# Nanobody mutations against a Rhizobiaceae cupredoxin family protein

Target, a cupredoxin family protein: MLKQLWTTALALSLLSATALAHDHQHGVAPVQDEVMLGVPGDASDVSETVVISMKETPEGGMLFEPAIVSAKAGETLRLLLRNNGETDHEFILAGPEELEEHREMMKEFPDMHHEDANSIRLAPGSSGEIIWKFGQSGSIDFACLIPGHYEAGMHGRVDIGAK

Starting nanobody, numbered sequentially along its chain: QVQLQESGGGLVQAGGSLRLSCAVSGIERIPRYMYWYRQAPGKQRELVAIITSSRNPNYADSAKGRFTISRDNTKNTVYLQMDNLKPEDTAVYYCNALYRGEQYWGQGTQVTVSS

Predicted starting complex, target first:
Amino acid sequence: MLKQLWTTALALSLLSATALAHDHQHGVAPVQDEVMLGVPGDASDVSETVVISMKETPEGGMLFEPAIVSAKAGETLRLLLRNNGETDHEFILAGPEELEEHREMMKEFPDMHHEDANSIRLAPGSSGEIIWKFGQSGSIDFACLIPGHYEAGMHGRVDIGAK
Amino acid sequence: QVQLQESGGGLVQAGGSLRLSCAVSGIERIPRYMYWYRQAPGKQRELVAIITSSRNPNYADSAKGRFTISRDNTKNTVYLQMDNLKPEDTAVYYCNALYRGEQYWGQGTQVTVSS
């Protein structure tokens, strides 16, 4: 009976994700961003802590230091973010579509307080962390999308090498 | 096809409450940002509240302390609980999503607050 088989498939979708849980089997072929970006990591799997400073320059620029971070495919890093500047800064690690959507949101709500698995906003002198399990070889960008900060130089990337 | 459908509007006396709902369909993933806007007669549409996919809310000043935005990601539904309503809250309330680089709007639901 076809209806019985379909109800069984609905029960499986209650797990909420295939690799990460998703609502429906056939809609979740990995898009390039998800495959390259990775997923939130487990603290018990962290292989290394990377300290990233956020700051302004005397010339009016803004930056992450380092602006280039190395990871291996499948590696879990603890990204320890420190705001050593005098203004709020953000760190968001995302693919191009998410960065663009975040940029559009920040135009509407530039003072939004938020903390997600891949993003954090830090006041001057504060610190926070993002624990991330990186995906396949390639690169993934990070940025501050507080209006004006990206254009002042506040962006970087993670280069994901072979295992 | 992405569609947003608002419900829950109506007529209420000042000091009362309403709960608006916005059902989202036609998506392959939950939208990262969901918004409530409103437009009173003769005024421009204004932002009321925003909620992220991780359920982080933010509010315009006019809504703080009285309105609560929330979402149920398993039902793809966003809510606006409106308490202590005032006549100046009278407006058409719109749900909005930014999804895959495009904005999607519902048709709106009327909220009327009598004095």
């Amino acid at each position: 009976m076809l209806k019985q088989l379909w109800t069984t498939a609905l029960a499986l979708s209650l797990l909420s994700a295939t690799a990460l849980a998703h609502d429906h089997q056939h809609g979740v072929a990995p898009v390039q961003d998800e495959v390259m970006l990775g997923v939130p990591g487990d603290a018990s799997d962290v292989s290394e802590t990377v300290v990233i400073s956020m700051k302004e320059t005397p010339e009016g620029g803004m930056l992450f230091e380092p602006a280039i971070v190395s990871a291996k495919a499948g590696e879990t890093l603890r990204l320890l973010l420190r705001n050593n500047g005098e203004t709020d800064h953000e760190f968001i690690l995302a693919g191009p579509e998410e960065l663009e959507e975040h940029r559009e949101m920040m135009k509407e709500f530039p003072d939004m307080h938020h903390e997600d698995a891949n993003s954090i906003r830090l006041a001057p002198g504060s610190s926070g962390e993002i624990i991330w399990k990186f995906g396949q070889s390639g690169s993934i960008d990070f940025a501050c999308l507080i209006p004006g900060h990206y254009e002042a130089g506040m962006h970087g990337r993670v280069d994901i090498g072979a295992k | 096809q992405v569609q947003l459908q608002e419900s829950g509007g109506g007529l209420v006396q000042a000091g009362g409450s309403l709960r608006l709902s916005c059902a989202v369909s036609g998506i392959e993933r939950i939208p990262r940002y969901m918004y409530w806007y409103r437009q009173a007669p003769g005024k421009q549409r204004e932002l009321v509240a925003i909620i992220t996919s991780s359920r982080n809310p933010n509010y315009a000043d006019s809504a703080k302390g009285r309105f609560t935005i929330s979402r149920d990601n398993t039902k793809n539904t966003v809510y606006l609980q409106m308490d202590n309503l005032k006549p100046e809250d009278t407006a058409v309330y719109y749900c909005n999503a930014l999804y895959r680089g495009e904005q999607y709007w519902g048709q709106g639901t009327q909220v009327t607050v009598s004095s």

All structures and binding effects described here are computed predictions, not measurements.

## p.Tyr33Leu + p.Ser54Gln + p.Asn56His

**Problem.** Is this candidate predicted to bind better or worse than the incumbent, the starting nanobody?

**Solution.** Far worse. The incumbent's Tyr33 (CDR1) hydrogen-bonds to target His102, while its Ser54 and Asn56 (CDR2) bond to target Asp116. The candidate has no reliable placement, so the cause is unresolved.

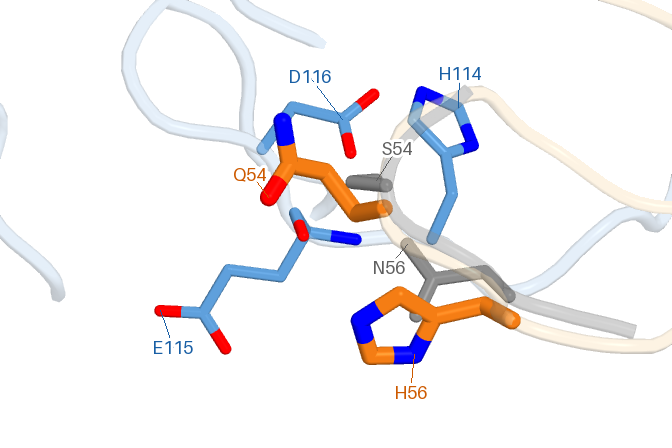
p.Asn56His and p.Ser54Gln overlaid on the incumbent's pose near target Glu115 and Asp116, with old side chains gray, new ones orange and target residues blue. Dashes in these pictures mark polar contacts in a single prediction; only those that persist from model to model count as bonds in the text.

## p.Arg32Trp + p.Ser53Arg + p.Leu98Arg

**Problem.** Relative to the incumbent, would these mutations be expected to raise or lower binding?

**Solution.** Raise it, most likely; all are carried forward. In CDR1, Trp32 replaces salt bridges with packing against target Glu97, Glu98 and Glu101. Position 53, previously unengaged, now forms salt bridges to target Glu34 and Glu98. In CDR3, Arg98 trades leucine's packing for a salt bridge to target Glu108. Well-placed positive charges plausibly suit this acidic surface, though no mutation is isolated.

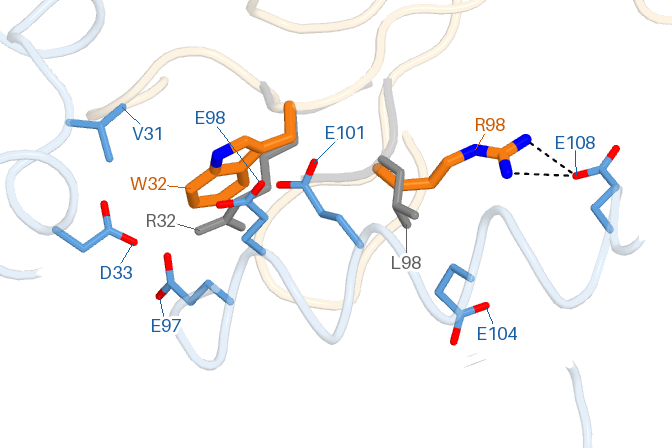
p.Arg32Trp and p.Leu98Arg with target Glu97, Glu98, Glu101 and Glu108.

## p.Tyr33Phe

**Problem.** Is this candidate predicted to bind more tightly than the incumbent?

**Solution.** No; predicted binding is far weaker. Phenylalanine still lies against target Glu101 and His102, but lacks the hydroxyl that bonds to the histidine, and the pose shifts. That bond probably helps position the loop.

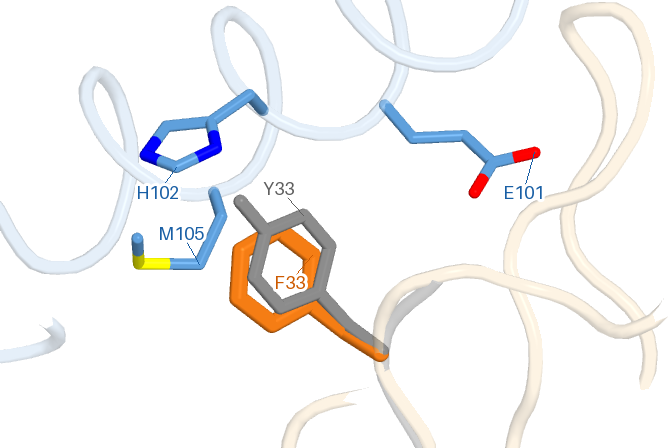
p.Tyr33Phe with target Glu101, His102 and Met105.

## p.Asn58Phe

**Problem.** Does predicted binding survive this mutation intact?

**Solution.** Yes, about unchanged, and the incumbent stays. Beside CDR2, the ring covers target Met112, His113 and His114 but gives up asparagine's hydrogen bond to the His113 backbone. The changes may offset each other.

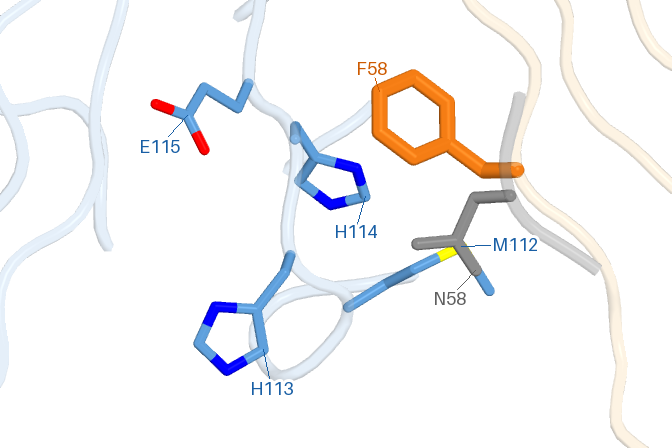
p.Asn58Phe with target Met112, His113 and His114.

## p.Thr52Phe

**Problem.** How should this candidate rank against the incumbent in predicted binding?

**Solution.** Above it, becoming the new incumbent. This CDR2 position exchanges a hydrogen bond to target Asp116 for packing against target His114. As the pose shifts, the binder's Arg53 gains a backbone bond to Asp116. The added aromatic surface probably outweighs the lost bond.

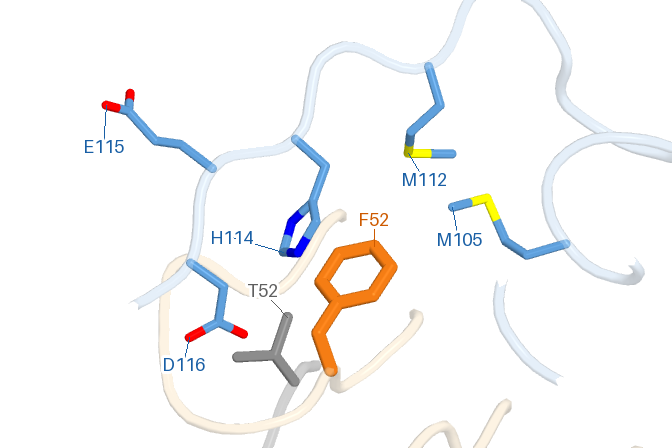
p.Thr52Phe with target His114 and Asp116.

## p.Asn58Phe, with Phe52 present

**Problem.** Is this candidate predicted to bind better or worse than the incumbent?

**Solution.** Neither; binding looks about equal, and Asn58 stays. Either side chain rests against target Met112, so the larger ring finds no new partner.

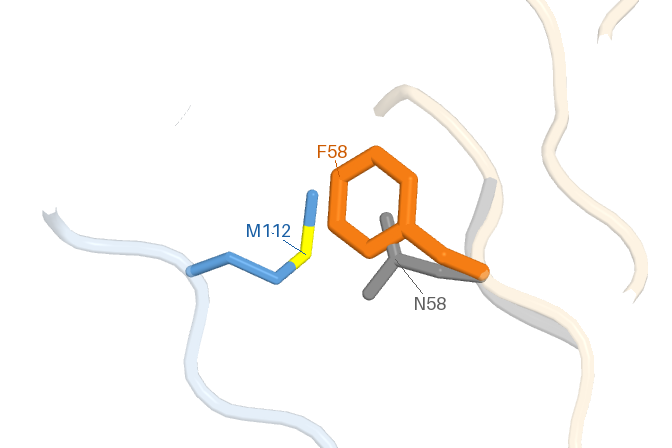
p.Asn58Phe with target Met112.

## p.Tyr35Ile + p.Ser54Gln + p.Asn56Glu

**Problem.** Would these mutations be expected to raise or lower binding?

**Solution.** Lower it, most likely. The binder adopts a different pose. Ile35 keeps tyrosine's contact with target Met105, but Gln54 loses serine's bonds to target Asp116. Glu56 drops the bond to the target's Glu115 backbone and brings negative charge near Asp116, a possible source of repulsion.

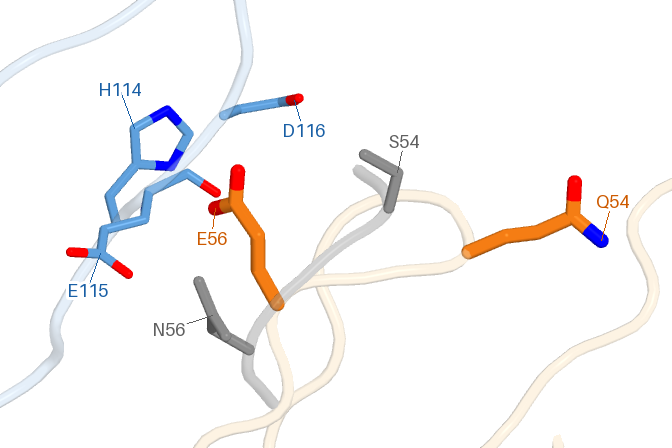
p.Asn56Glu and p.Ser54Gln with target Glu115 and Asp116.

## p.Ile27Leu + p.Pro31Asn + p.Ser54Tyr

**Problem.** Is this candidate predicted to bind more tightly than the incumbent?

**Solution.** Yes, and it becomes the incumbent. Where Ser54 engages only target Asp116, Tyr54 keeps the backbone bond and spreads across target Pro40, Asp116, Ala117, Asn118 and Trp132. The binder's Arg53 also gains a salt bridge to target Asp33. Positions 27 and 31 in CDR1 hardly meet the target before or after, making tyrosine the likeliest contributor, although it is not tested alone.

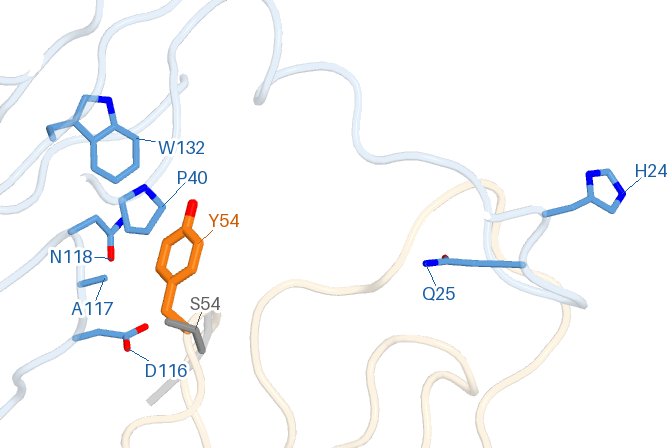
p.Ser54Tyr with target Pro40, Asp116, Ala117, Asn118 and Trp132.

## p.Glu28Asp + p.Arg29Phe + p.Asn56Val

**Problem.** Does predicted binding survive these mutations intact?

**Solution.** No, it weakens greatly. Phe29 forfeits arginine's salt bridge to target Glu97, and Val56 keeps its packing but cannot make asparagine's bond to the target's Glu115 backbone. Position 28 loses only glancing contact. The missing polar interactions may jointly explain the drop.

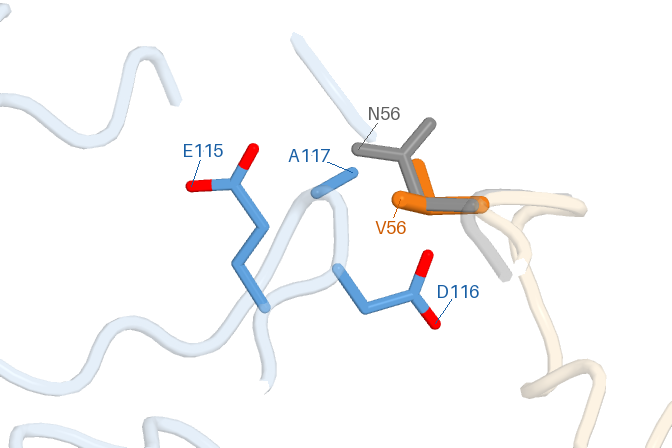
p.Asn56Val with target Glu115, Asp116 and Ala117.

## p.Leu27Ile + p.Trp32Arg + p.Phe52Thr

**Problem.** How should this candidate rank against the incumbent in predicted binding?

**Solution.** Below it. These mutations restore starting residues. Arg32 gains a salt bridge to target Glu98 and several hydrogen bonds, while Thr52 bonds to target Asp116 but loses the ring's contacts with Met105 and His114. Position 27 remains peripheral. Given the earlier gain from Phe52 alone, its removal probably contributes.

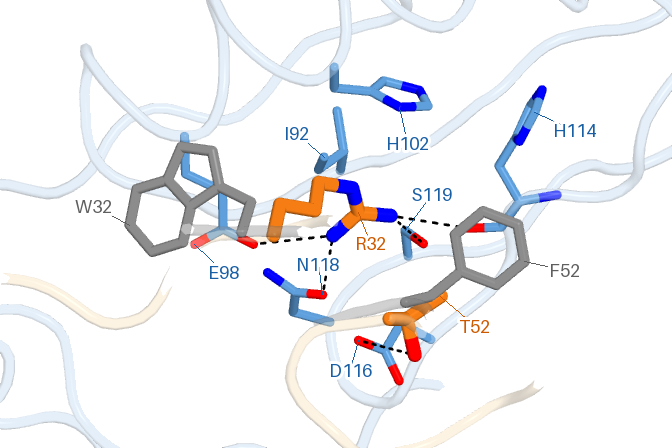
p.Trp32Arg and p.Phe52Thr with target Glu98, His114 and Asp116.

## p.Trp32Leu + p.Ile50Ser + p.Tyr54Arg

**Problem.** Is this candidate predicted to bind better or worse than the incumbent?

**Solution.** Far worse. The mutations remove Trp32 from target Val31, Glu98 and Glu101, Ile50 from target Met112, and Tyr54 from the patch around target Trp132. Lost packing is a plausible cause, but no dependable pose emerges to check it.

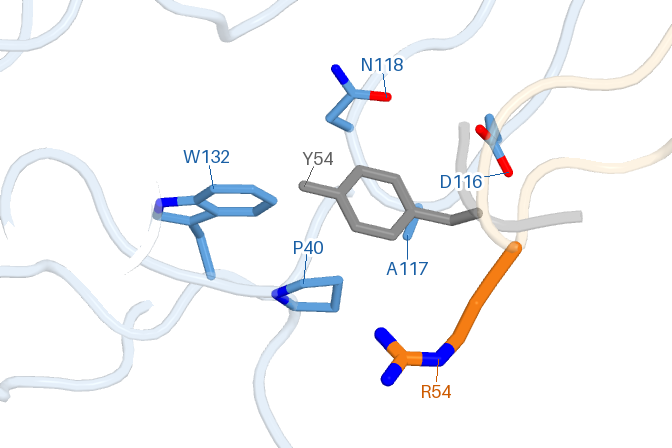
p.Tyr54Arg overlaid on the incumbent's pose near target Pro40, Asp116 and Trp132.

## p.Asn56Asp

**Problem.** Would this mutation be expected to raise or lower binding?

**Solution.** Lower it, most likely. Aspartate keeps asparagine's contacts with target Glu115 and Asp116, so contacts alone do not explain the result. A negative charge beside these acidic residues is probably unfavorable.

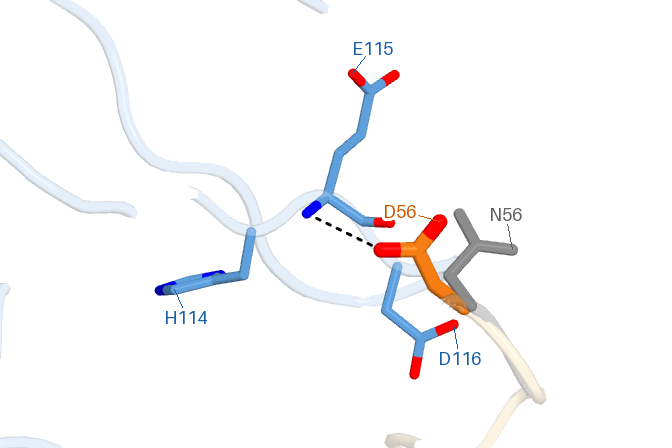
p.Asn56Asp with target His114, Glu115 and Asp116.

## p.Tyr35Phe + p.Arg53Tyr + p.Arg100Lys

**Problem.** Is this candidate predicted to bind more tightly than the incumbent?

**Solution.** No; predicted binding is far weaker, and its placement is uncertain. Phe35 retains a ring for target Met105, and Lys100 a charge for target Glu97. Tyr53 cannot reproduce arginine's salt bridges to target Asp33, Glu34 and Glu98, making it the leading suspect.

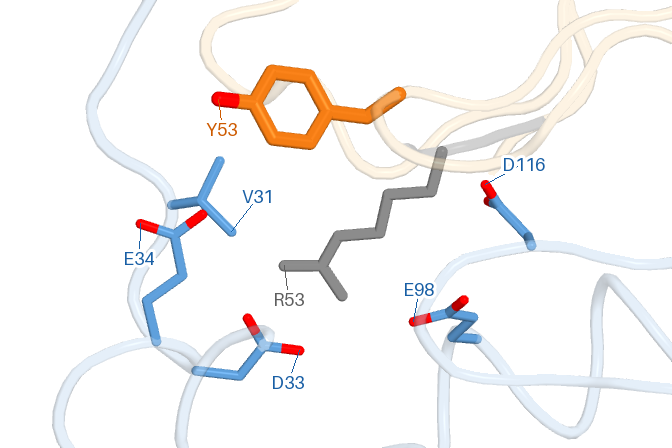
p.Arg53Tyr overlaid on the incumbent's pose near target Asp33, Glu34 and Glu98.

## p.Tyr35Glu + p.Asn56Arg + p.Asn58Ser

**Problem.** Does predicted binding survive these mutations intact?

**Solution.** No, it falls sharply. Glu35 only grazes target Met105, where tyrosine sits snugly. Arg56 loses asparagine's hydrogen bonds without forming a salt bridge. Ser58 keeps the bond to the target's His113 backbone but leaves Met112. Lost packing and bonds may both matter.

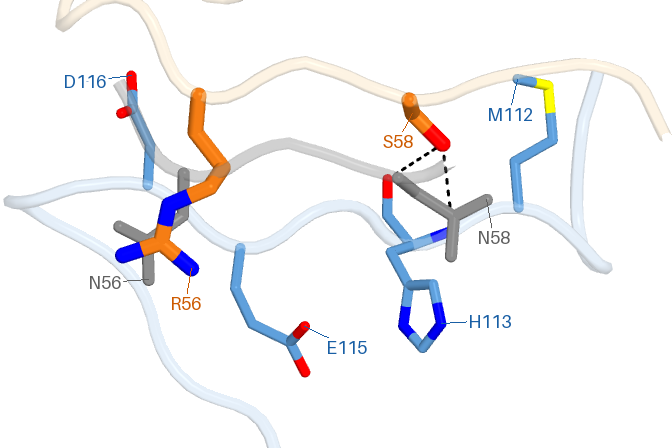
p.Asn56Arg and p.Asn58Ser with target Met112, His113, Glu115 and Asp116.

## p.Phe52Leu

**Problem.** How should this candidate rank against the incumbent in predicted binding?

**Solution.** Below it. Leucine still meets target Met105 and Asp116 but misses His114, and the binder's Asn58 loses its bond to target His113. Neither leucine nor threonine reaches His114, suggesting that the ring's size and shape matter.

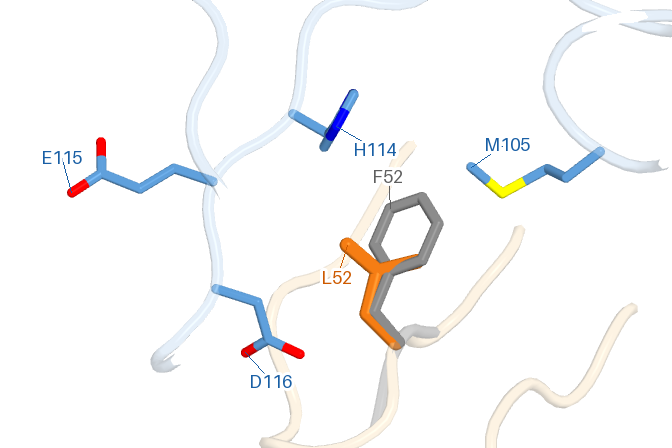
p.Phe52Leu with target Met105, His114 and Asp116.

## p.Trp32Tyr + p.Tyr33Phe + p.Arg53Tyr

**Problem.** Is this candidate predicted to bind better or worse than the incumbent?

**Solution.** Far worse. In a different pose, Tyr32 loses tryptophan's steady contacts, Phe33 lacks the bond to target His102, and Tyr53 trades salt bridges for contacts with target Glu34, Leu37 and Gly38. The earlier p.Tyr33Phe result suggests that mutation could suffice for a large drop.

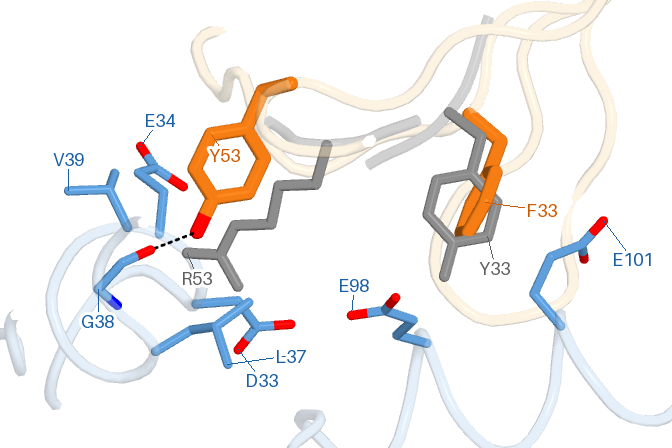
p.Arg53Tyr and p.Tyr33Phe with target Glu34, Leu37, Glu98 and Glu101.

## p.Tyr33Ser

**Problem.** Would this mutation be expected to raise or lower binding?

**Solution.** Lower it greatly, most likely. Serine has a hydroxyl, but it no longer reaches target His102 and merely brushes Glu101. Together with the phenylalanine result, this suggests that the position needs both tyrosine's ring and its hydroxyl.

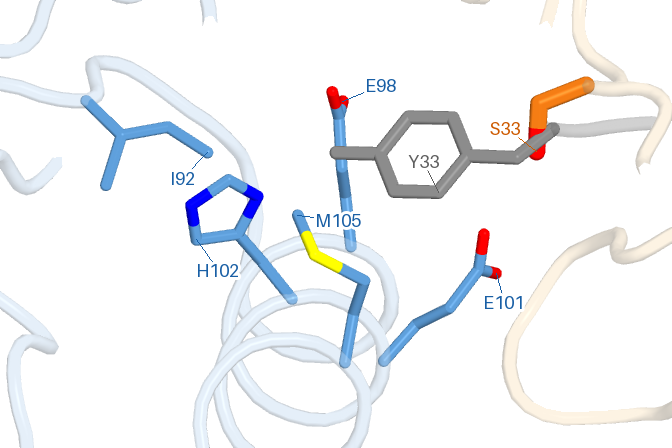
p.Tyr33Ser with target Glu101, His102 and Met105.

## What the target wants from a binder

The best design carries p.Ile27Leu + p.Pro31Asn + p.Arg32Trp + p.Thr52Phe + p.Ser53Arg + p.Ser54Tyr + p.Leu98Arg. It is predicted to bind far better than the start, with a confidently modelled interface.

Final nanobody: QVQLQESGGGLVQAGGSLRLSCAVSGLERINWYMYWYRQAPGKQRELVAIIFRYRNPNYADSAKGRFTISRDNTKNTVYLQMDNLKPEDTAVYYCNARYRGEQYWGQGTQVTVSS

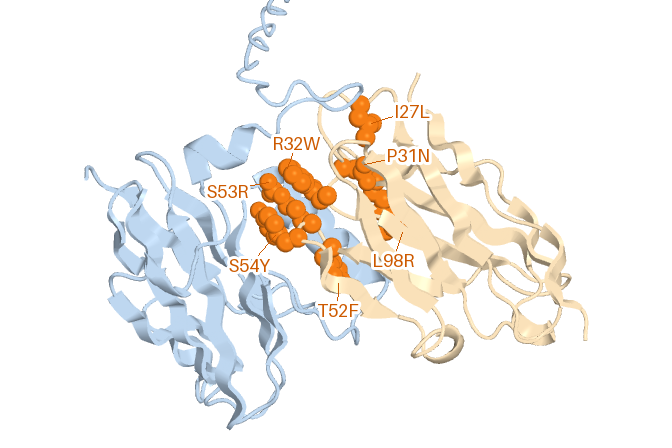
The final complex, with the target pale blue, the binder pale orange and side chains that differ from the start as orange spheres.

The predictions favor an aromatic center in the binder. Single mutations support Tyr33, bonded to target His102, and Phe52, against target His114. Combined mutations point to Trp32 along target Glu98 and Glu101, and Tyr54 beside target Pro40 and Trp132. The binder's Tyr35, Tyr37, Leu47 and Ile50 cover the hydrophobic patch of target Met105, Phe109 and Met112.

Around this center, they favor arginines facing acidic residues: binder Arg53 at target Asp33, Glu34 and Glu98, binder Arg98 at target Glu108, and binder Arg29 and Arg100 at target Glu97. None is tested alone. Binder position 56 suits neutral asparagine, while 58 tolerates asparagine or phenylalanine.

The predictions argue against replacing the binder's Tyr33, shrinking Phe52, placing an acid at 56 or giving up the charge at 53.